# Reading a minibinder's interface with an F-box associated domain

The target is an F-box associated domain-containing protein from Brassica, possibly just one domain of it.

Target sequence: MLISKRCVNECVVDDVLYSHDRVMNTLRAYDPNQKSWRVVEGVEELLARTICSDWSYTVRYGGNLALLFRRPGEIWCAEISLERRLGGEIWGKLSGVIRF

Starting minibinder, 82 residues: QSRSLSLLYLPIRVLLKEAIEALMKGSSDEEEEAEYQMKEIKRMAKKYVKKNGPNPDLEKFVKAVEKMFYKKDFNEYLKLLQ

The two are predicted to dock like this:
């Protein structure tokens, strides 16, 4: 393959493993006690912008998660803060986005 | 440096790693891929400078990336990816 598609869809933030499921287009946090994934709420609109991207990375940025992905003519860097709420839900909040 | 510069370096470090890995493989296809990544790094740096003004450290970094590409000397640059 002359130019390969490149994706790294997992990272650890504050000892929690997160994964961007590109098939279901969800951000998930692994719960080691239940050995299962929990969907991160609140970032659905951001994730919708990644659907056709052929280049994406999920990386730790300080205490937050950064989602890097390509769109035509630009690369997006979206910073997501993560919060566990009272019901055990994990919520993501877009705390900043820069397009390059 | 500013938060926007810190966020710029996240994709730049990824693209630099991809370029180094491609150049280490050494085929003409991999050199074309590395050239693409280098062009992307330069484009993003130009866009940052257009919005935020010149940054001497960023300019120095971009020139070093160009030098790495032409000389195919990766040892110093691999340290930056650690």

The site is a face of β-strands, where the target's aromatic W55, Y57, Y61 and F100 accompany nonpolar L68, I75, C77 and I98, with charged R6, R70 and E79 nearby. The binder meets it with its first two helices.

Every structure and outcome here is computed from a predicted interface rather than measured. Each design changes the binder and is compared with its parent, the best design so far.

## E18M+E40D

Binder E18 hydrogen-bonds to target W55 and Y57 and rests against R6; binder E40 grazes target R70 and I75. Does this design show enhanced affinity over the parent?

No, predicted affinity is diminished. M18 touches target Y57 and D40 forms a salt bridge with target R70, but the lost hydrogen bonds, including binder R43's to target G73, may outweigh those gains in this parent.

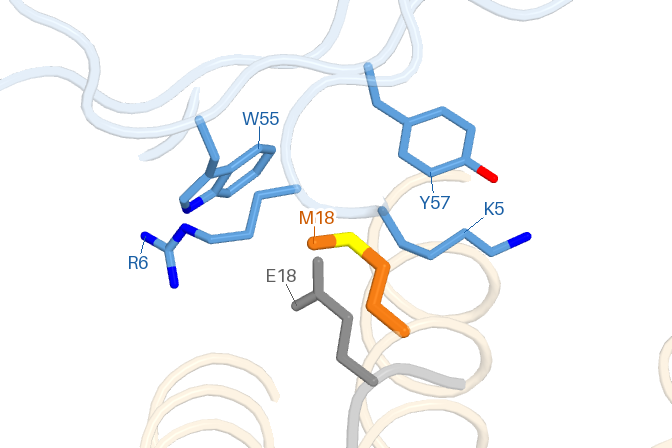
E18M beside target R6, W55 and Y57, with the old side chain gray, the new one orange and target residues blue. These views use one predicted model apiece and draw its polar contacts as dashes; the text goes by what most predictions agree on, which may be fewer bonds.

## L10Y+E33K

Binder L10 lies against target Y61 and L68, while E33 pairs with target R6. Do these changes improve binding?

No, predicted binding is far worse, and the binder cannot be placed reliably. Crowding by tyrosine or repulsion between lysine and arginine is plausible but speculative.

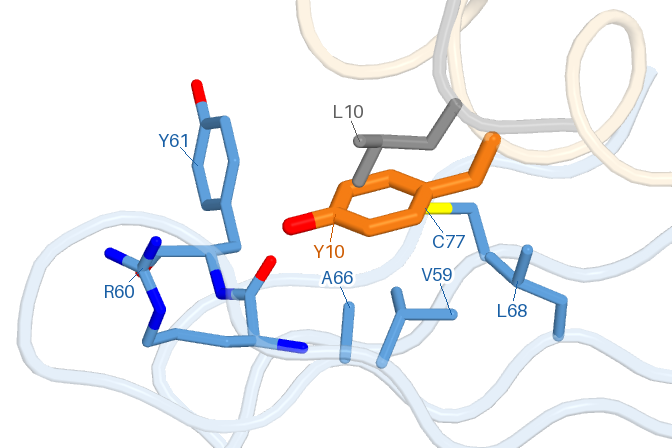
L10Y overlaid on the parent's pose, near target V59, Y61 and L68.

## L7M+P11T+L15F+L78E

Binder L7 touches target Y61, C77 and I98; P11 meets target L68, I75 and F100; L15 meets target W55. L78 has no lasting contact. Can you tell whether binding improves or worsens?

It is predicted to improve, and this design becomes the parent. M7 keeps the same partners, T11 gives up target I75, and F15 picks it up. Replacing proline may also steady helix 1, though no single change can claim the credit.

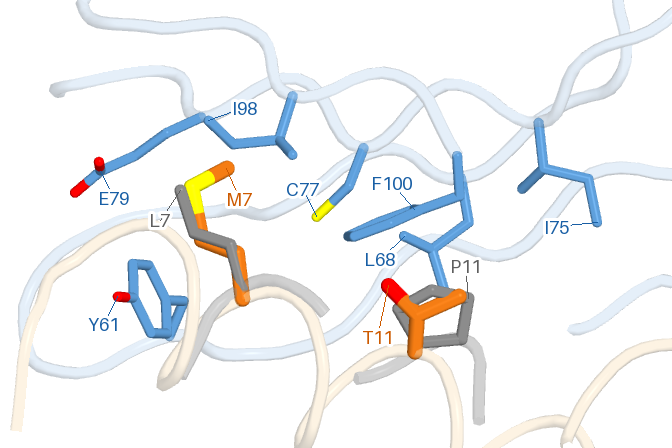
L7M and P11T with target Y61, L68, C77, I98 and F100.

## R3K+E18M

Binder R3 pairs with target E79 and hydrogen-bonds to S95; E18 engages target R6 and Y57. What do you predict for complex formation?

It is predicted to be favoured, so both changes carry forward. K3 keeps the salt bridge, M18 rests on target Y57, and binder M44 gains contact with target I75. E18M has now accompanied both a loss and a gain, so context probably matters.

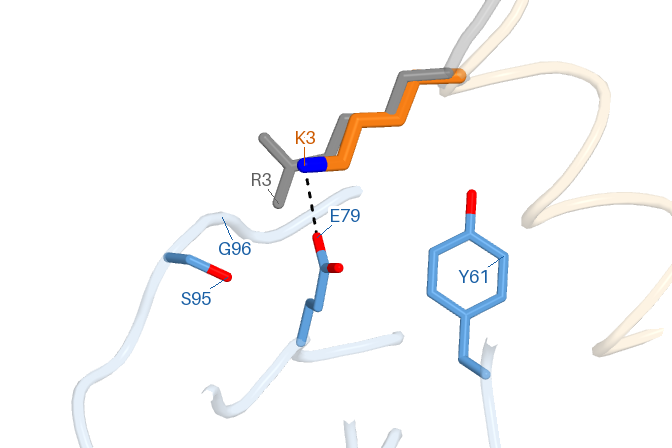
R3K near target E79 and S95.

## M7F+K25Y+M44L+Y77K

Binder M7 contacts target Y61, C77, E79 and I98, and M44 covers target I75 and F100. K25 sits near the like-charged target R6, while Y77 has no steady partner. Might this make a weaker binder?

Yes, a far weaker one in the prediction. F7 and L44 keep their partners, although binder S4 and E21 lose theirs. Perhaps flexible methionines fit here better than a rigid ring or a branched chain.

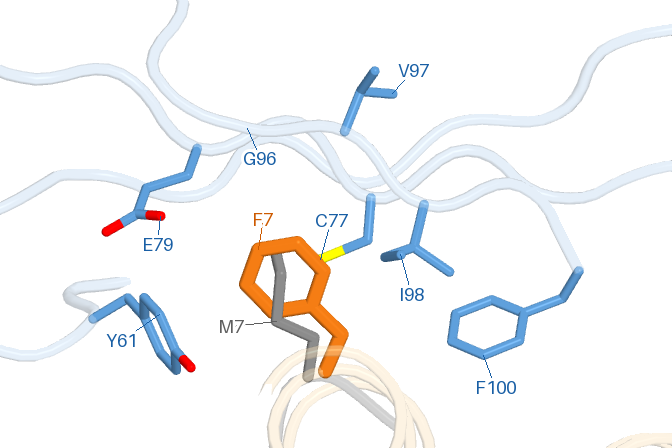
M7F among target Y61, C77, E79 and I98.

## E21N+E30D+Y36F+Q82N

Of these binder residues, only E21 has a steady contact, a salt bridge to target R6. Would the changes tighten or loosen the grip?

Likely neither: predicted binding is similar, and the parent stays. The bridge disappears while F36 reaches target R70, so that bridge seems either dispensable or compensated.

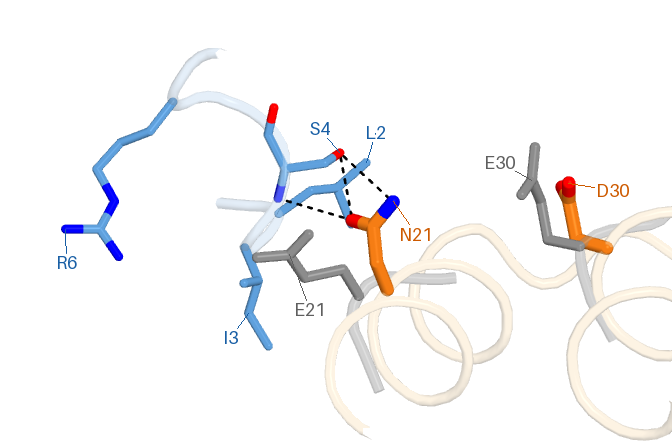
E21N and E30D with target L2, I3, S4 and R6.

## K17F+M44I

Binder K17 only brushes target Y57, while M44 spans target I75 and F100. Is affinity enhanced over the parent?

No, it is predicted to fall. F17 meets target I3, K5 and Y57, but I44 loses target I75. That loss may contribute, though the contacts alone do not settle the cause.

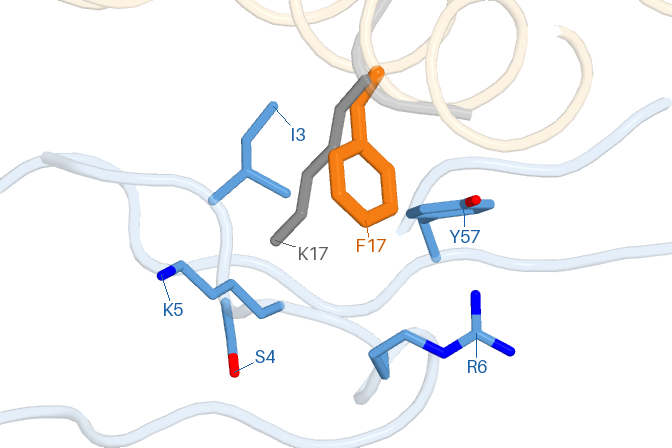
K17F near target I3, K5 and Y57.

## L8H+F15Y+R43E+E78D

Binder L8 leans on target F100, whose backbone accepts a hydrogen bond from binder R43. F15 touches target W55 and I75; E78 has no stable contact. Does this set improve binding?

No, computed binding is much worse. H8 adds target I98 and Y15 keeps its partners, but E43 disengages. Losing arginine's hydrogen bond and bringing polar groups onto a nonpolar surface may both hurt.

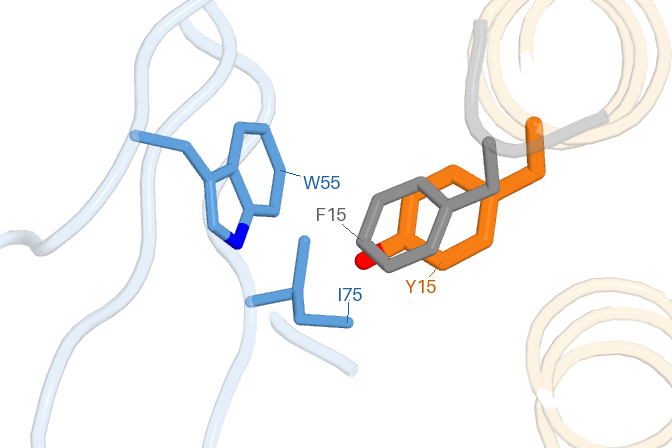
F15Y beside target W55 and I75.

## L10F+T11I+V14M+M44K

Binder L10, T11 and V14 together cover target Y57, V59, Y61, L68 and F100, while M44 covers target I75 and F100. Can you say whether binding improves or worsens?

It is predicted to worsen greatly, with no trustworthy bound arrangement. Three larger side chains could overfill the interface, and lysine would bring charge to a hydrophobic patch.

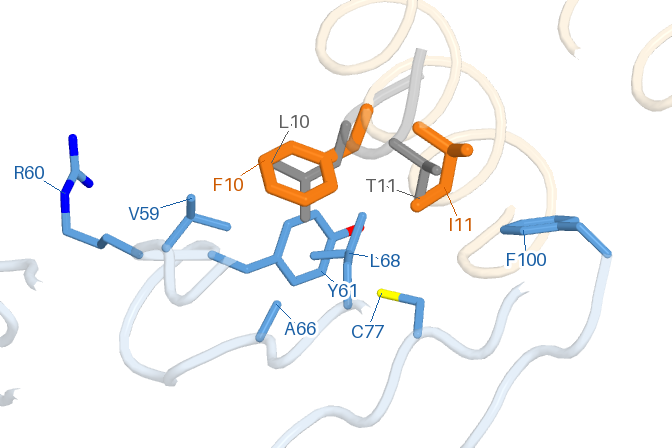
L10F and T11I with target V59, Y61, L68 and F100.

## F15V+K17F+M24K+E40D

Binder F15 rests on target W55 and I75. K17 skims target Y57, E40 skims target R70 and I75, and M24 has no steady partner. What happens to complex formation?

It is predicted to be favoured, making this the parent. V15 retains target W55, F17 settles against Y57, and D40 pairs with R70 while touching I75. Binder M18 also gains target W55, and R43 bonds to target G73's backbone. The smaller valine may let its neighbours seat better, which could explain why K17F and E40D fare better in this company.

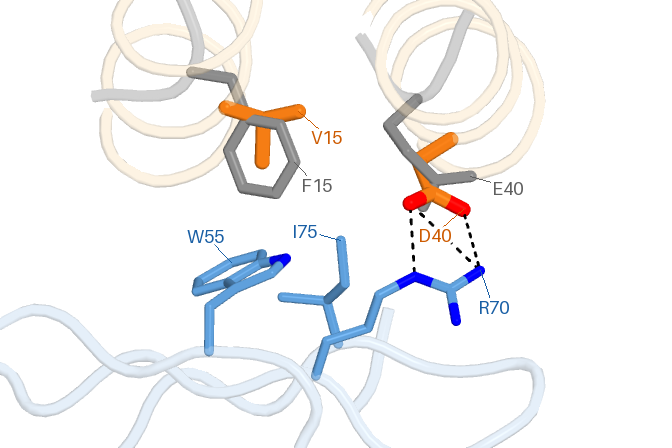
F15V and E40D with target W55, R70 and I75.

## L8Y+R13Y+F17M+R43A

Binder L8 touches target F100, F17 touches target Y57, and R43 bonds to the backbone of target G73 and F100. R13 has no lasting contact. I wonder, is this a weaker binder?

Yes, it is predicted to be far weaker. Y8 adds target I98 and M17 keeps Y57, but alanine cannot replace arginine's hydrogen bonds, a likely part of the cost.

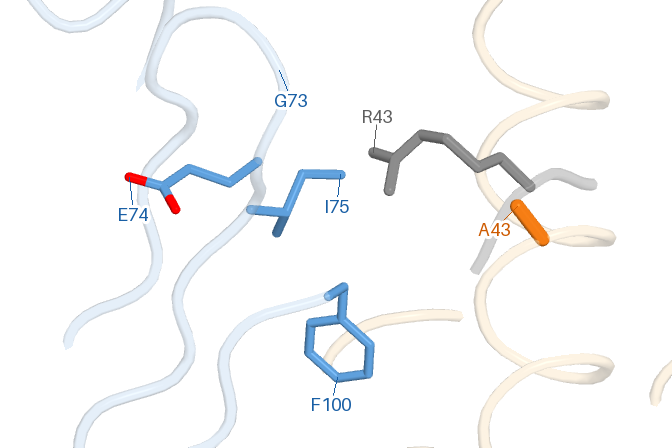
R43A near target G73, I75 and F100.

## V49I+Q82N

Neither binder V49 nor Q82 holds on to the target. Would changing them tighten or loosen the grip?

Neither, by the prediction, so the parent stays. The new residues also lack steady contacts, which probably explains why these conservative changes matter little.

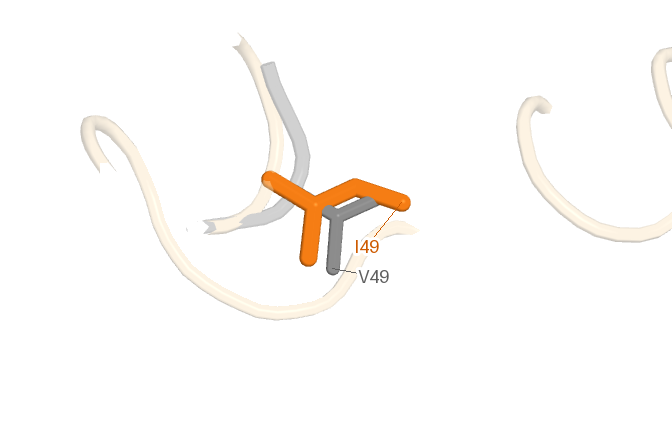
V49I, with no target residue close enough to draw.

## M7V+L8F+R13V+F17M

Binder M7 spans target Y61, C77, I98 and F100. L8 shares target F100, F17 meets target Y57, and R13 is unengaged. Does this design show enhanced affinity?

No, predicted affinity is sharply diminished. All four positions keep their contact pattern, so that explains little. The fit may be poorer, and binder E33 now approaches the like-charged target D54.

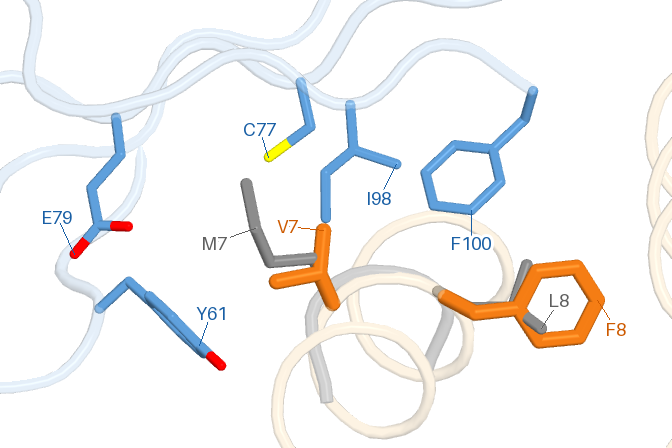
M7V and L8F with target Y61, C77, I98 and F100.

## L8F+E21V+M44V+E78Q

Binder L8 and M44 share target F100, with M44 also reaching target I75. E21 and E78 lack steady partners. Do these changes improve binding?

No, modelled binding is far worse. F8 adds target I98, while V44 loses I75. A ring at position 8 again accompanies a large loss, suggesting a shape mismatch despite the added contact.

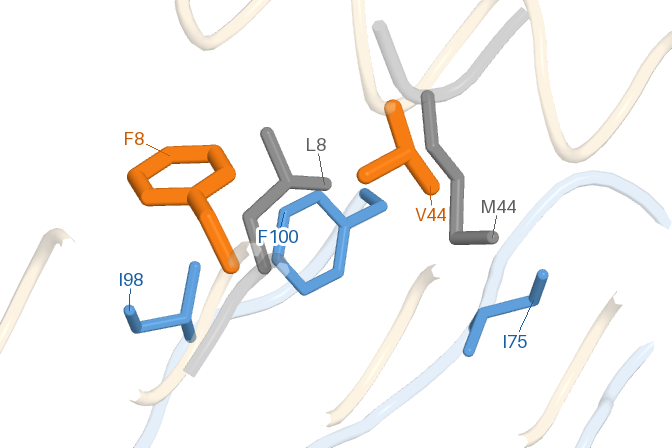
M44V and L8F beside target I75, I98 and F100.

## L10V+E21N+M44I+Y77L

Binder L10 touches target V59 and Y61, and M44 touches target I75 and F100. E21 and Y77 are unengaged. Does binding improve or worsen?

Neither; the prediction looks neutral, and the parent stays. V10 keeps only target Y61 and I44 only target F100, so both positions seem to tolerate some loss of packing.

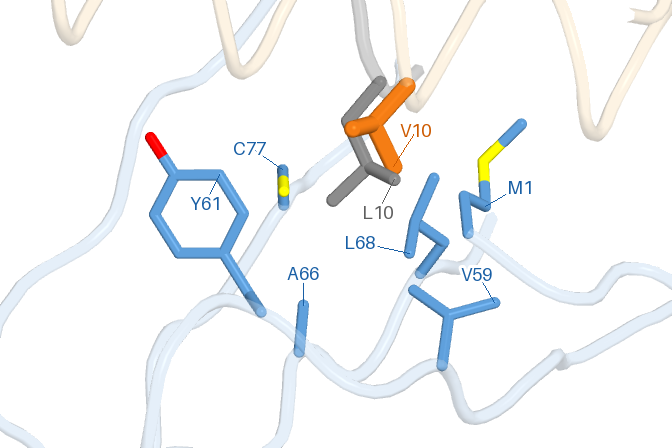
L10V near target V59, Y61 and L68.

## S6R+V15I+F17Q+M18K

Binder S6 hydrogen-bonds to target Y61, V15 and M18 rest on target W55, and F17 meets target Y57. What would you predict for complex formation?

It is predicted to be disfavoured. The binder shifts: its R6 merely grazes target Y61, Q17 lets go, and T11 loses its packing. I15 keeps target W55, and K18 finds target N9 and Y57. These polar replacements probably suit the aromatic face poorly.

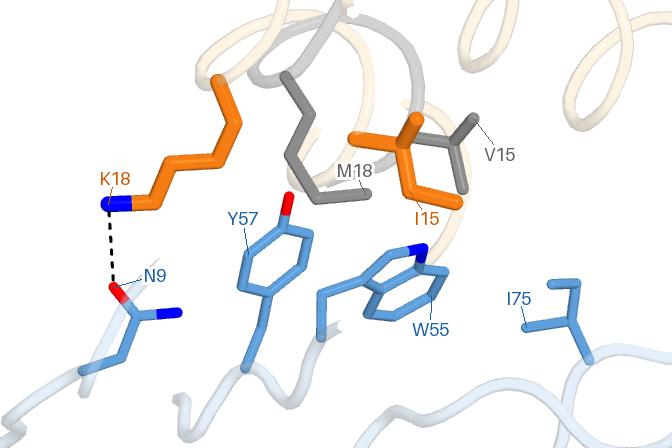
M18K and V15I with target N9, W55, Y57 and I75.

## K3H+L10F+R43K+E78I

Binder K3 pairs with target E79, L10 meets target V59 and Y61, and R43 holds the target's backbone at G73 and F100. E78 has no steady partner. Might this be a weaker binder?

Yes, far weaker, as computed. F10 adds target A66, but H3 loses the salt bridge, K43 disengages, and binder S6 loses its hydrogen bond. Positive charge alone seems unable to replace arginine's hydrogen-bonding geometry.

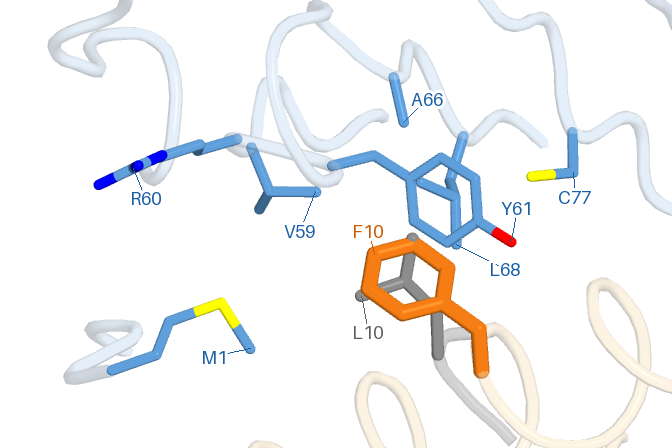
L10F among target V59, Y61, A66 and L68.

## T11V+R13Y+M18F+E78D

Binder T11 sits on target L68 and F100, and M18 on target W55. R13 and E78 make no lasting contact. Would the grip tighten or loosen?

It is predicted to loosen, even though V11 adds target I75 and F18 adds target Y57. The contacts do not explain this loss.

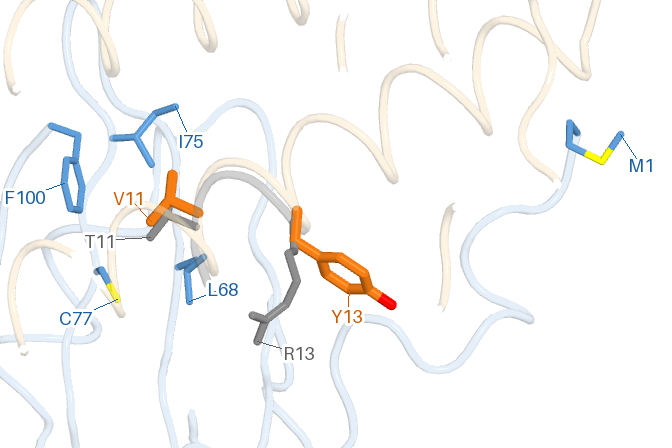
T11V and R13Y with target L68, I75, C77 and F100.

## What does this target want?

The best design combines R3K+L7M+P11T+L15V+K17F+E18M+M24K+E40D+L78E relative to the start. It is predicted to bind far better, with a confidently modelled interface.

Final sequence: QSKSLSMLYLTIRVVLFMAIEALKKGSSDEEEEAEYQMKDIKRMAKKYVKKNGPNPDLEKFVKAVEKMFYKKDFNEYEKLLQ

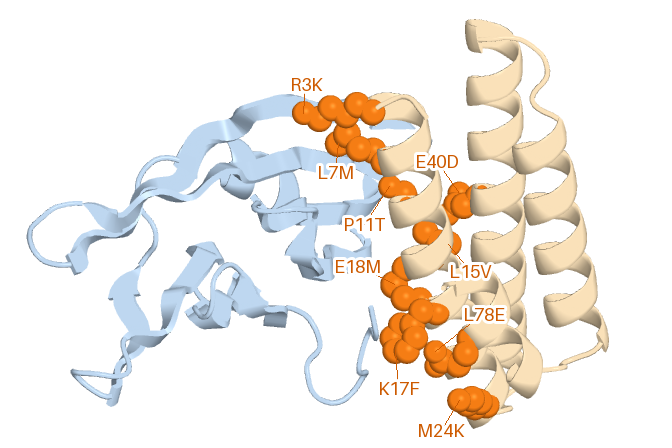
The final complex, target pale blue and binder pale orange, with side chains that differ from the start as orange spheres.

The predictions favour a mostly nonpolar stripe of moderately sized side chains along binder helix 1. Flexible M7 spans target Y61, C77, I98 and F100, while L8, L10, T11 and V14 cover the adjoining strand surface. Small V15 and flexible M18 meet target W55, and aromatic F17 meets target Y57. From helix 2, M44 covers target I75 and F100, with K47 alongside.

Around that core, they favour specific polar partners: K3 for target E79, S6 for target Y61, D40 for target R70, and R43 for the target's backbone at G73 and F100.

They argue against rings at binder positions 7, 8 and 10, replacing R43, and putting lysine at 18 or 44. Because the changes always come in groups, these preferences remain inferences, but extra contacts alone repeatedly fail to improve predicted binding.